The target is purine nucleoside phosphorylase from Bacillaceae.

Target sequence: MAFTEPFLHKEKPILITESWTSLHPRLIAGFSTKLEGESRVQKNTLNLGLHVGDSTELVLKNREKAAALLGFSGDSWVCAEQVHDHHIQKVGQRKNQDLGFTSYDHAIKGADGLYTDQEGLLLALCYADCVPLYFFAGDRNMIGAAHAGWKGSVGNIGGKMVDIWREEENISPETVFVIIGPSIGSCCYEVDDYVKSKADSVLFDKKITNPPYLEKDSGKYALDLKELNRQLLIASGVKKEHIITSSLCTSCEDNLFFSHRRDNGHTGRMMSFIGISKEDKEN

Starting binder: SIEEYEEAIEIIEAILEKYPDLDPEVRSFLKIALSHNKNKKMKEIRRLNGESDDDVYGRYPDDE

Structure prediction before any mutation:
Amino acid sequence: MAFTEPFLHKEKPILITESWTSLHPRLIAGFSTKLEGESRVQKNTLNLGLHVGDSTELVLKNREKAAALLGFSGDSWVCAEQVHDHHIQKVGQRKNQDLGFTSYDHAIKGADGLYTDQEGLLLALCYADCVPLYFFAGDRNMIGAAHAGWKGSVGNIGGKMVDIWREEENISPETVFVIIGPSIGSCCYEVDDYVKSKADSVLFDKKITNPPYLEKDSGKYALDLKELNRQLLIASGVKKEHIITSSLCTSCEDNLFFSHRRDNGHTGRMMSFIGISKEDKEN
Amino acid sequence: SIEEYEEAIEIIEAILEKYPDLDPEVRSFLKIALSHNKNKKMKEIRRLNGESDDDVYGRYPDDE
């Protein structure tokens, strides 16, 4: 089968994937670029992060642009604090409440993953290199989003989402679809023995024998975080045919993406987006 | 226990040294198992000393 990059049209401020159009007619999954925005952190870029020392006014302007392009108004956004852990929060229907669109303080506390079965909510998480995970299960029209840095990855946040859906939502892992989005590639992600050893522990627990890293020098490794998450999802029972992995490296694509590693932390944030828009009840 | 982890480490290290021509997949998994047992040993040592994984995690910040 031909492998197809899920995030195309790299000239746009928001990349909306067509890889899942056959799964649900109103399912939207997207990833922002740094194009067509205003920012004091990186001039003329689409910074969507409220917590990175940029002008709040400019970030809100950029977020309003993203909201319009996605068709999800700001009061439908649900953001997470993203503390580099593996806590996942189920979110439900809210009425006219700001859950992180205008203020970081309103984001869901302590969470690095969110999921919902409610139409009209947009799950929106921030990135500058960490792995965005997108989840869909058609049985319940369940959607999920998870932020997987190295800590969340070795904490198996992706597998935790699948396990929660199996154990608490009665969703078989075989019916789950996952997109692994644009993120730092192994070409640009060097880690030390400590991070590698933490990966080894989760690989051991899951009986994985083909580690997603290569030793470069003594004590230095090129780590493939995308592949680590993919292997862990398969170990949790997601069919490998249901997992689509973006080949895009956020560090290599310096015209398109913010990268924390490339720019030594002096950068903005992309966001991942997933939502099911509400059905029109009357014309 | 710490003693159990130490025994596993010694056995795995001896196997890796004695059999340099192991099937690559088997050798890879033994190296992973070695790393795992070392992690469990250090975690138990920290627990007995009143230390937590949060102290160690704070020294290795993630990217974003």

Every structure and effect described here is predicted, with no input from binding measurements.

Round 1: what does Y60R do in the binder's tail loop?

Result: The design ranks about the same, and the change is not kept. Tyr60 lies against the target's Trp150, Asp192 and Tyr194. Arginine still reaches both rings and forms a salt bridge with Asp192. Other polar contacts appear, but the binder's Val56 loses the target's Tyr194 and its Tyr57 loses Lys151, so gains and losses may cancel.

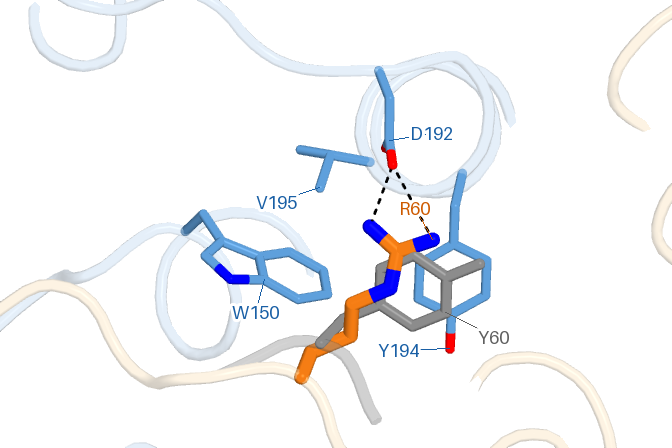
Y60R, with the old side chain gray, the new one orange, and the target's Trp150, Asp192, Tyr194 and Val195 blue. The close-ups each come from a single predicted structure, whose polar contacts are dashed; the discussion ignores those that don't recur across predictions.

Round 2: how does F29H/E64R fare?

Result: It ranks far lower, with no reliable placement on the target. In the running best, Phe29 on helix 2 rests against the target's Phe204, Lys207 and Thr209, while the terminal Glu64 pairs with the target's Arg269. A more polar ring or a positive charge facing Arg269 could each be responsible.

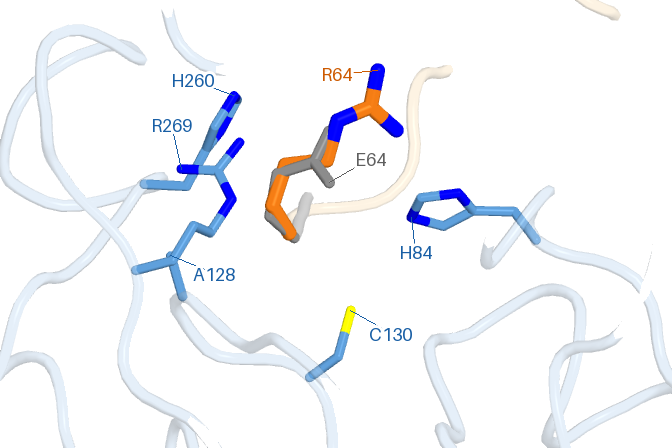
E64R beside the target's Ala128, His260 and Arg269.

Round 3: what about F29Y/A33L, both on helix 2?

Result: The calculation strongly disfavors the pair and cannot settle on a bound arrangement. Both original residues touch the target's Phe204. An added hydroxyl and a larger neighbor may crowd that patch.

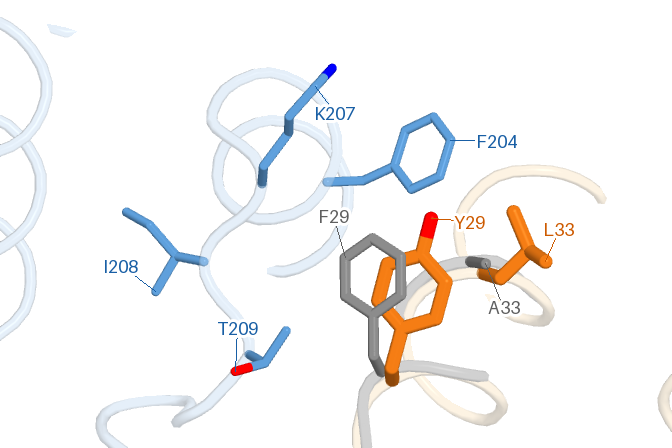
F29Y/A33L near the target's Phe204, Lys207 and Thr209.

Round 4: what happens with I32R/V56K?

Result: The design ranks far lower, and its position becomes uncertain. Ile32 on helix 2 nestles among the target's Asp200, Leu203, Phe204, Thr209 and Pro211, and Val56 on helix 3 meets the target's Tyr194. Both changes put charge into largely nonpolar contacts, where shedding water is probably costly.

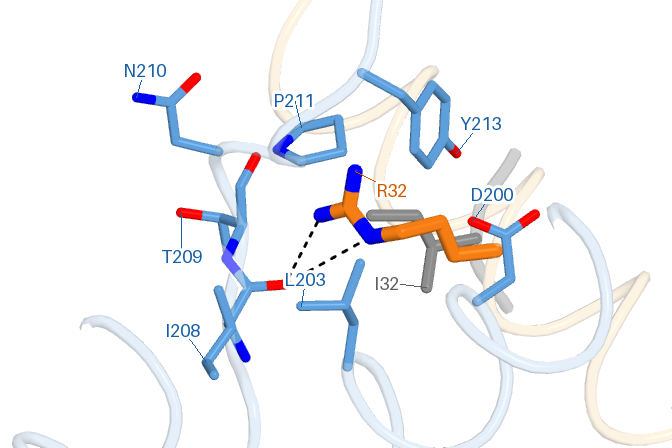
I32R among the target's Asp200, Leu203, Thr209 and Pro211.

Round 5: how does the complex respond to F29L/Y60F?

Result: The pair is predicted to destabilize it greatly, leaving no trustworthy structure. Leucine removes the aromatic ring beside the target's Phe204, and phenylalanine removes a hydroxyl near its Asp192. Both look conservative, but their effects cannot be separated here.

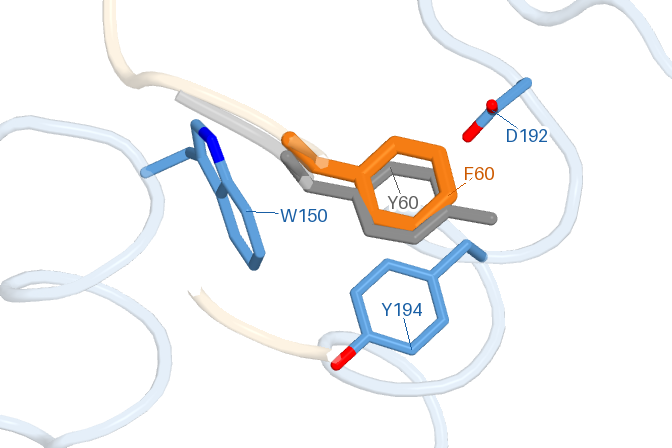
Y60F with the target's Trp150, Asp192 and Tyr194.

Round 6: what does E25L/N39H do to helix 2?

Result: The modelled interaction gets much weaker, with no clear binding mode. Glu25 ordinarily hydrogen-bonds to the target's Thr209, and Asn39 to its Ser197 and Ser201. A leucine side chain cannot make such bonds, and histidine may not match asparagine's geometry.

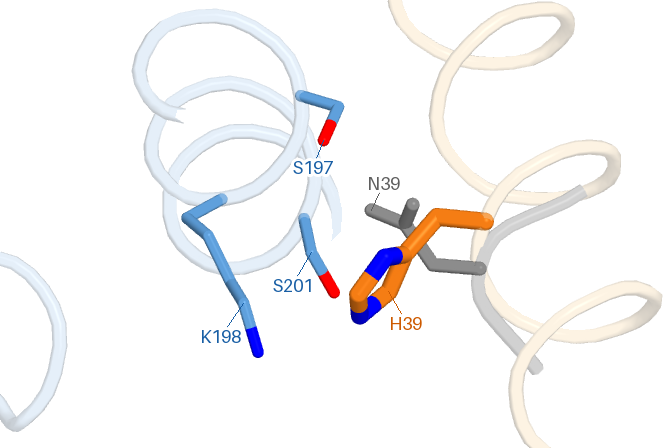
N39H next to the target's Ser197, Lys198 and Ser201.

Round 7: where does S28H/S35H rank?

Result: Far lower, and the binder cannot be placed with certainty. On helix 2, Ser28 hydrogen-bonds to the backbone of the target's Thr209, and Ser35 bonds to its Asp200. Histidine rings may be too bulky for one or both sites.

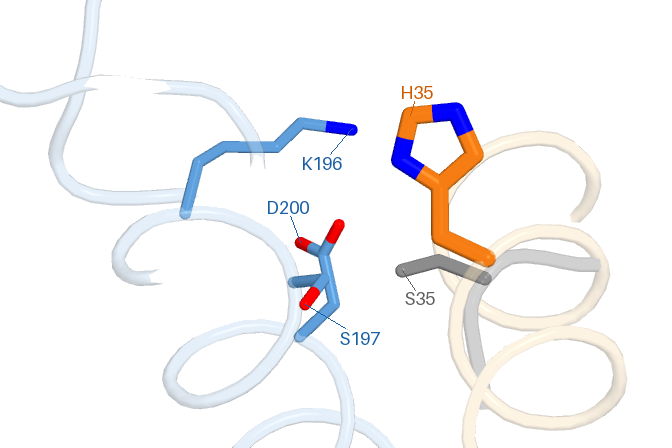
S35H, laid onto the earlier design's pose, with the target's Lys196, Ser197 and Asp200.

Round 8: what follows from I32V/D62S?

Result: The pair is strongly disfavored by the calculation, and no dependable complex emerges. Valine trims a carbon from the contact around the target's Leu203 and Phe204. In the tail, serine may fail to reproduce Asp62's hydrogen bonds to the target backbone at Trp150 and Lys151.

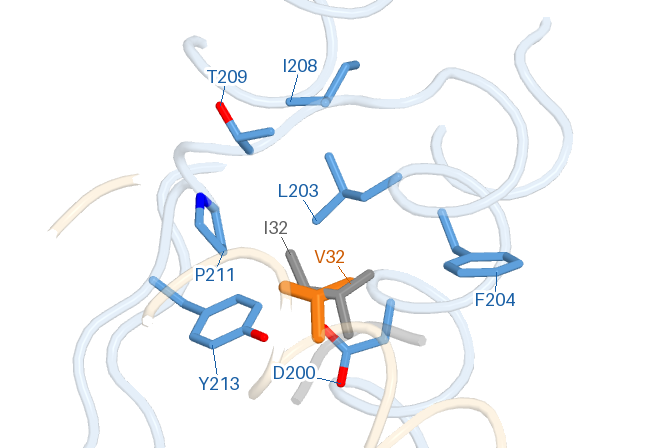
I32V facing the target's Leu203, Phe204 and Pro211.

Round 9: what is the effect of G58N on helix 3?

Result: The change is predicted to strengthen binding, and this design becomes the running best. Gly58 has no consistent target contact, whereas Asn58 hydrogen-bonds through its backbone to the target's Lys151. The binder's Tyr57 gains hydrogen bonds with Lys151 and Tyr194, and its Asp53 gains a salt bridge with the target's Lys198. Since the new residue uses its backbone, the benefit may come from how helix 3 sits once a flexible glycine is gone.

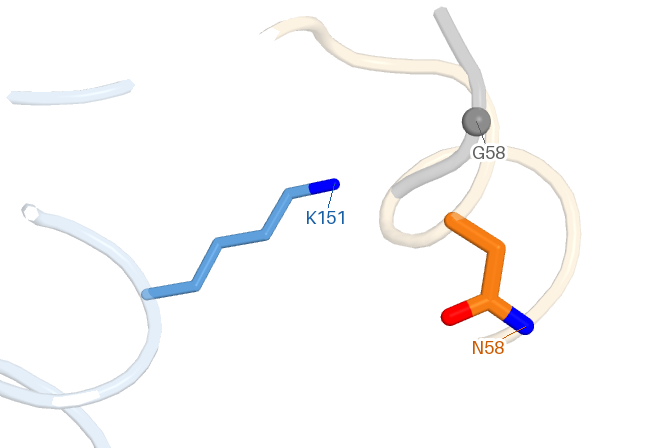
G58N beside the target's Lys151.

Round 10: with G58N in place, how does F29I/D62L fare?

Result: It ranks far lower. Ile29 touches the target's Thr209 but misses Phe204 and Lys207. Leu62 stays against the target's His84 and Lys151 but loses aspartate's bonds to the target backbone, and the binder's Tyr60 and Pro61 lose backbone hydrogen bonds too. Helix and tail both appear to loosen.

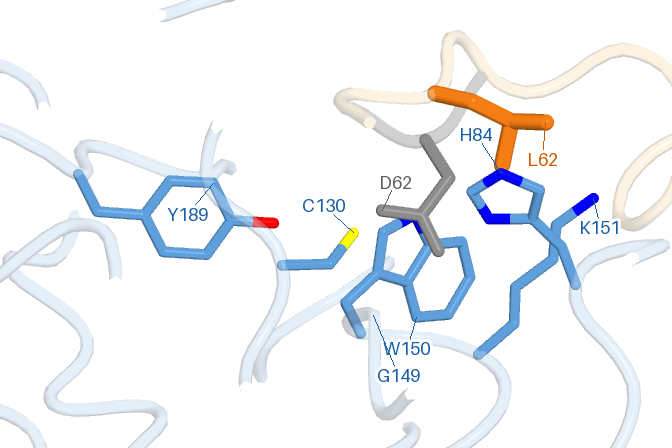
D62L near the target's His84, Trp150 and Lys151.

Round 11: what about I32W/A33L?

Result: The modelled interaction becomes far weaker, and the bound geometry is unresolved. Ile32 and Ala33 already touch the target's Phe204, so larger side chains may push helix 2 away. A33L also appears in round 3, but neither round isolates it.

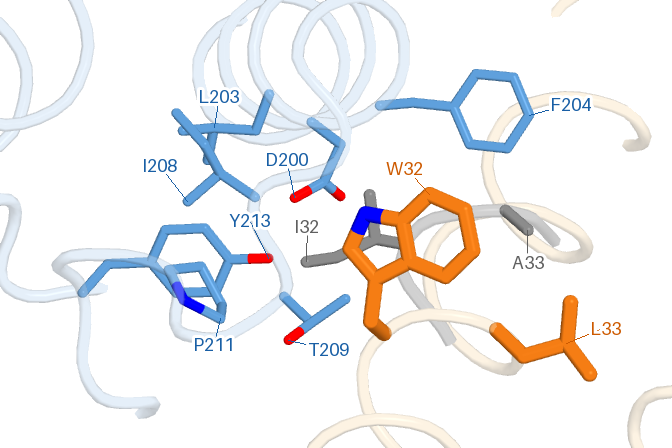
I32W/A33L with the target's Leu203, Phe204 and Pro211.

Round 12: what does H36L do?

Result: This single change is predicted to weaken binding sharply, and no convincing placement remains. His36 on helix 2 hydrogen-bonds to the target's Ser201 while leaning on Phe204. Leucine offers neither a polar group nor a flat ring, suggesting that nonpolar bulk alone is not enough here.

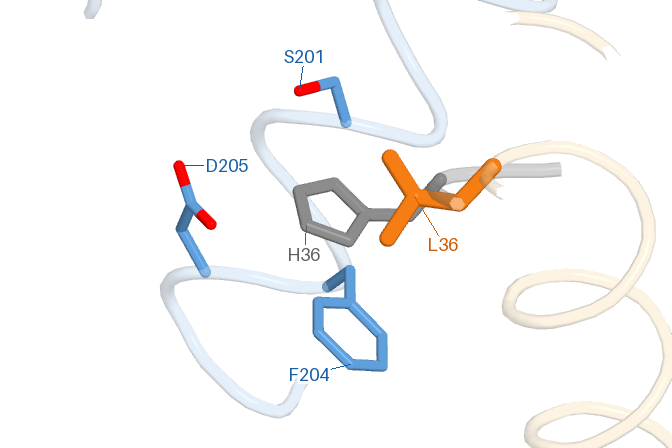
H36L beside the target's Ser201, Phe204 and Asp205.

Round 13: how does S28Q/E64H compare?

Result: It ranks lower and is set aside. Gln28 trades serine's hydrogen bond to the target's Thr209 for contact with Pro211. His64 keeps the backbone bonds to the target's Ala128 and Cys130 but gives up the salt bridge with Arg269. The binder's Asp53 also loses its bridge to Lys198. The new packing apparently does not repay these polar losses.

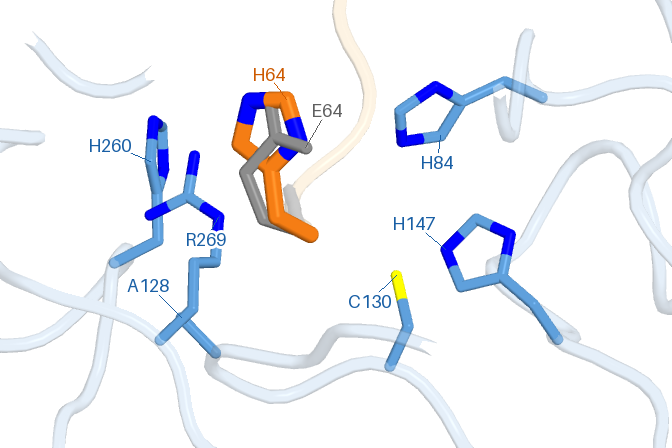
E64H among the target's His84, Ala128, His260 and Arg269.

Round 14: what comes of S35G/Y57M?

Result: The modelled interaction gets stronger, and both changes join G58N in the running best. Gly35 loses serine's hydrogen bond to the target's Asp200 and only grazes the surface. Met57 keeps tyrosine's packing against the target's Trp150 and Lys151 but loses some of its hydrogen bonding.

Meanwhile, the binder's His36 gains packing against the target's Ser201, and its Asn39 engages Lys198, although Ser28 and Asn39 lose bonds to the target backbone. Helix 2 may settle differently, but the contacts do not clearly explain the gain, and neither change can take the credit alone.

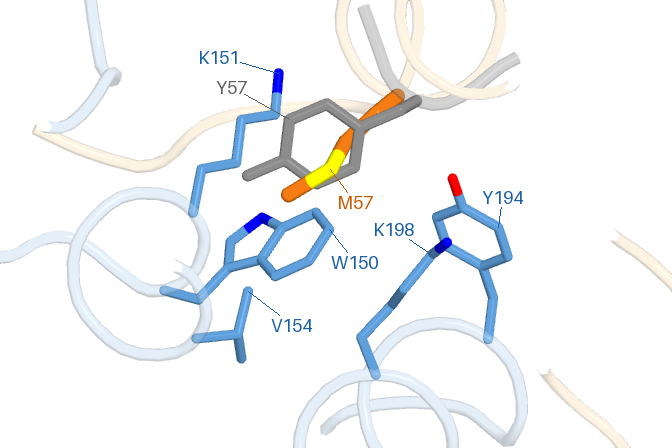
Y57M with the target's Trp150, Lys151 and Tyr194.

Round 15: what happens with Y60R/E64Q?

Result: The calculation disfavors the pair, so the running best stands. Arg60 replaces tyrosine's hydrogen bond to the target's Asp192 with a salt bridge and loses contact with Val195. Gln64 still bonds to the target backbone but offers Arg269 a hydrogen bond in place of a salt bridge. Y60R is about neutral in round 1, which points toward the lost charge at position 64, though that round uses a different background.

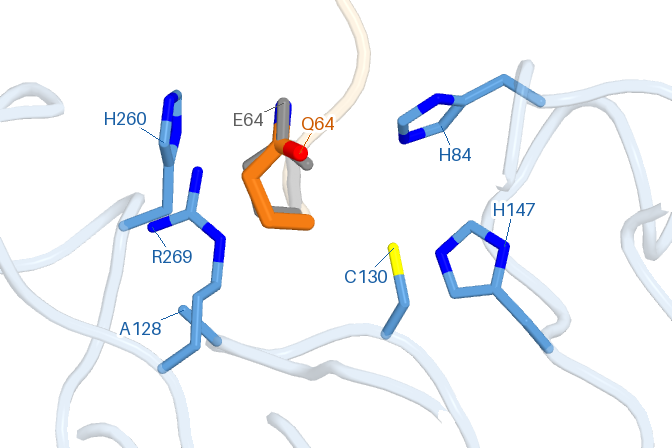
E64Q near the target's Ala128, Cys130, His260 and Arg269.

The best design overall carries S35G/Y57M/G58N. It ranks far higher than the start, and its interface is predicted with confidence.

Final binder: SIEEYEEAIEIIEAILEKYPDLDPEVRSFLKIALGHNKNKKMKEIRRLNGESDDDVMNRYPDDE

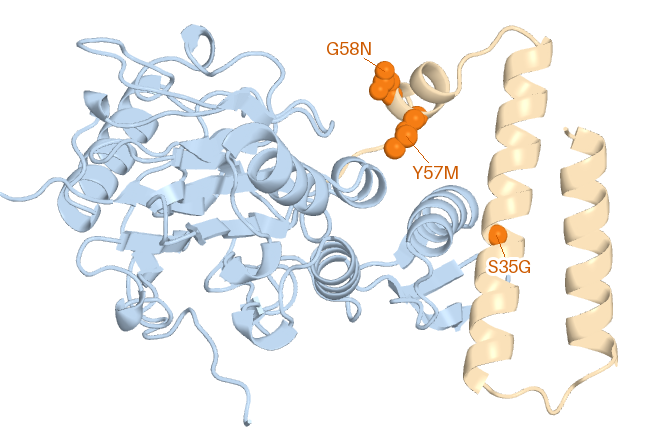
The final complex, with the target pale blue, the binder pale orange and the side chains that differ from the start as orange spheres.

So what does this target want from a binder? On helix 2, the predictions favor a close nonpolar fit around the target's Phe204: an aromatic Phe29, a branched Ile32 and a small Ala33. Hydrogen-bonding side chains flank that patch, with Glu25 reaching the target's Thr209, and His36 and Asn39 its Ser201. Of these positions, only 36 is tested alone.

Along helix 3 and the tail, the predictions favor Val56, Met57 and Tyr60 covering the target's Trp150 and Tyr194. Methionine is supported only together with Gly35, and asparagine is preferred to glycine at 58, even though its direct contact does not persist in the final model. Acidic side chains complete the interface, with the binder's Asp53, Asp62, Asp63 and Glu64 pairing with the target's Lys198, Lys151, Arg261 and Arg269, respectively.

The predictions argue against leucine at 36. On the less direct evidence of paired changes, they also disfavor replacing Phe29 or Asp62, resizing or charging Ile32, adding bulk at 28, 33 or 35, and removing the negative charge at 64.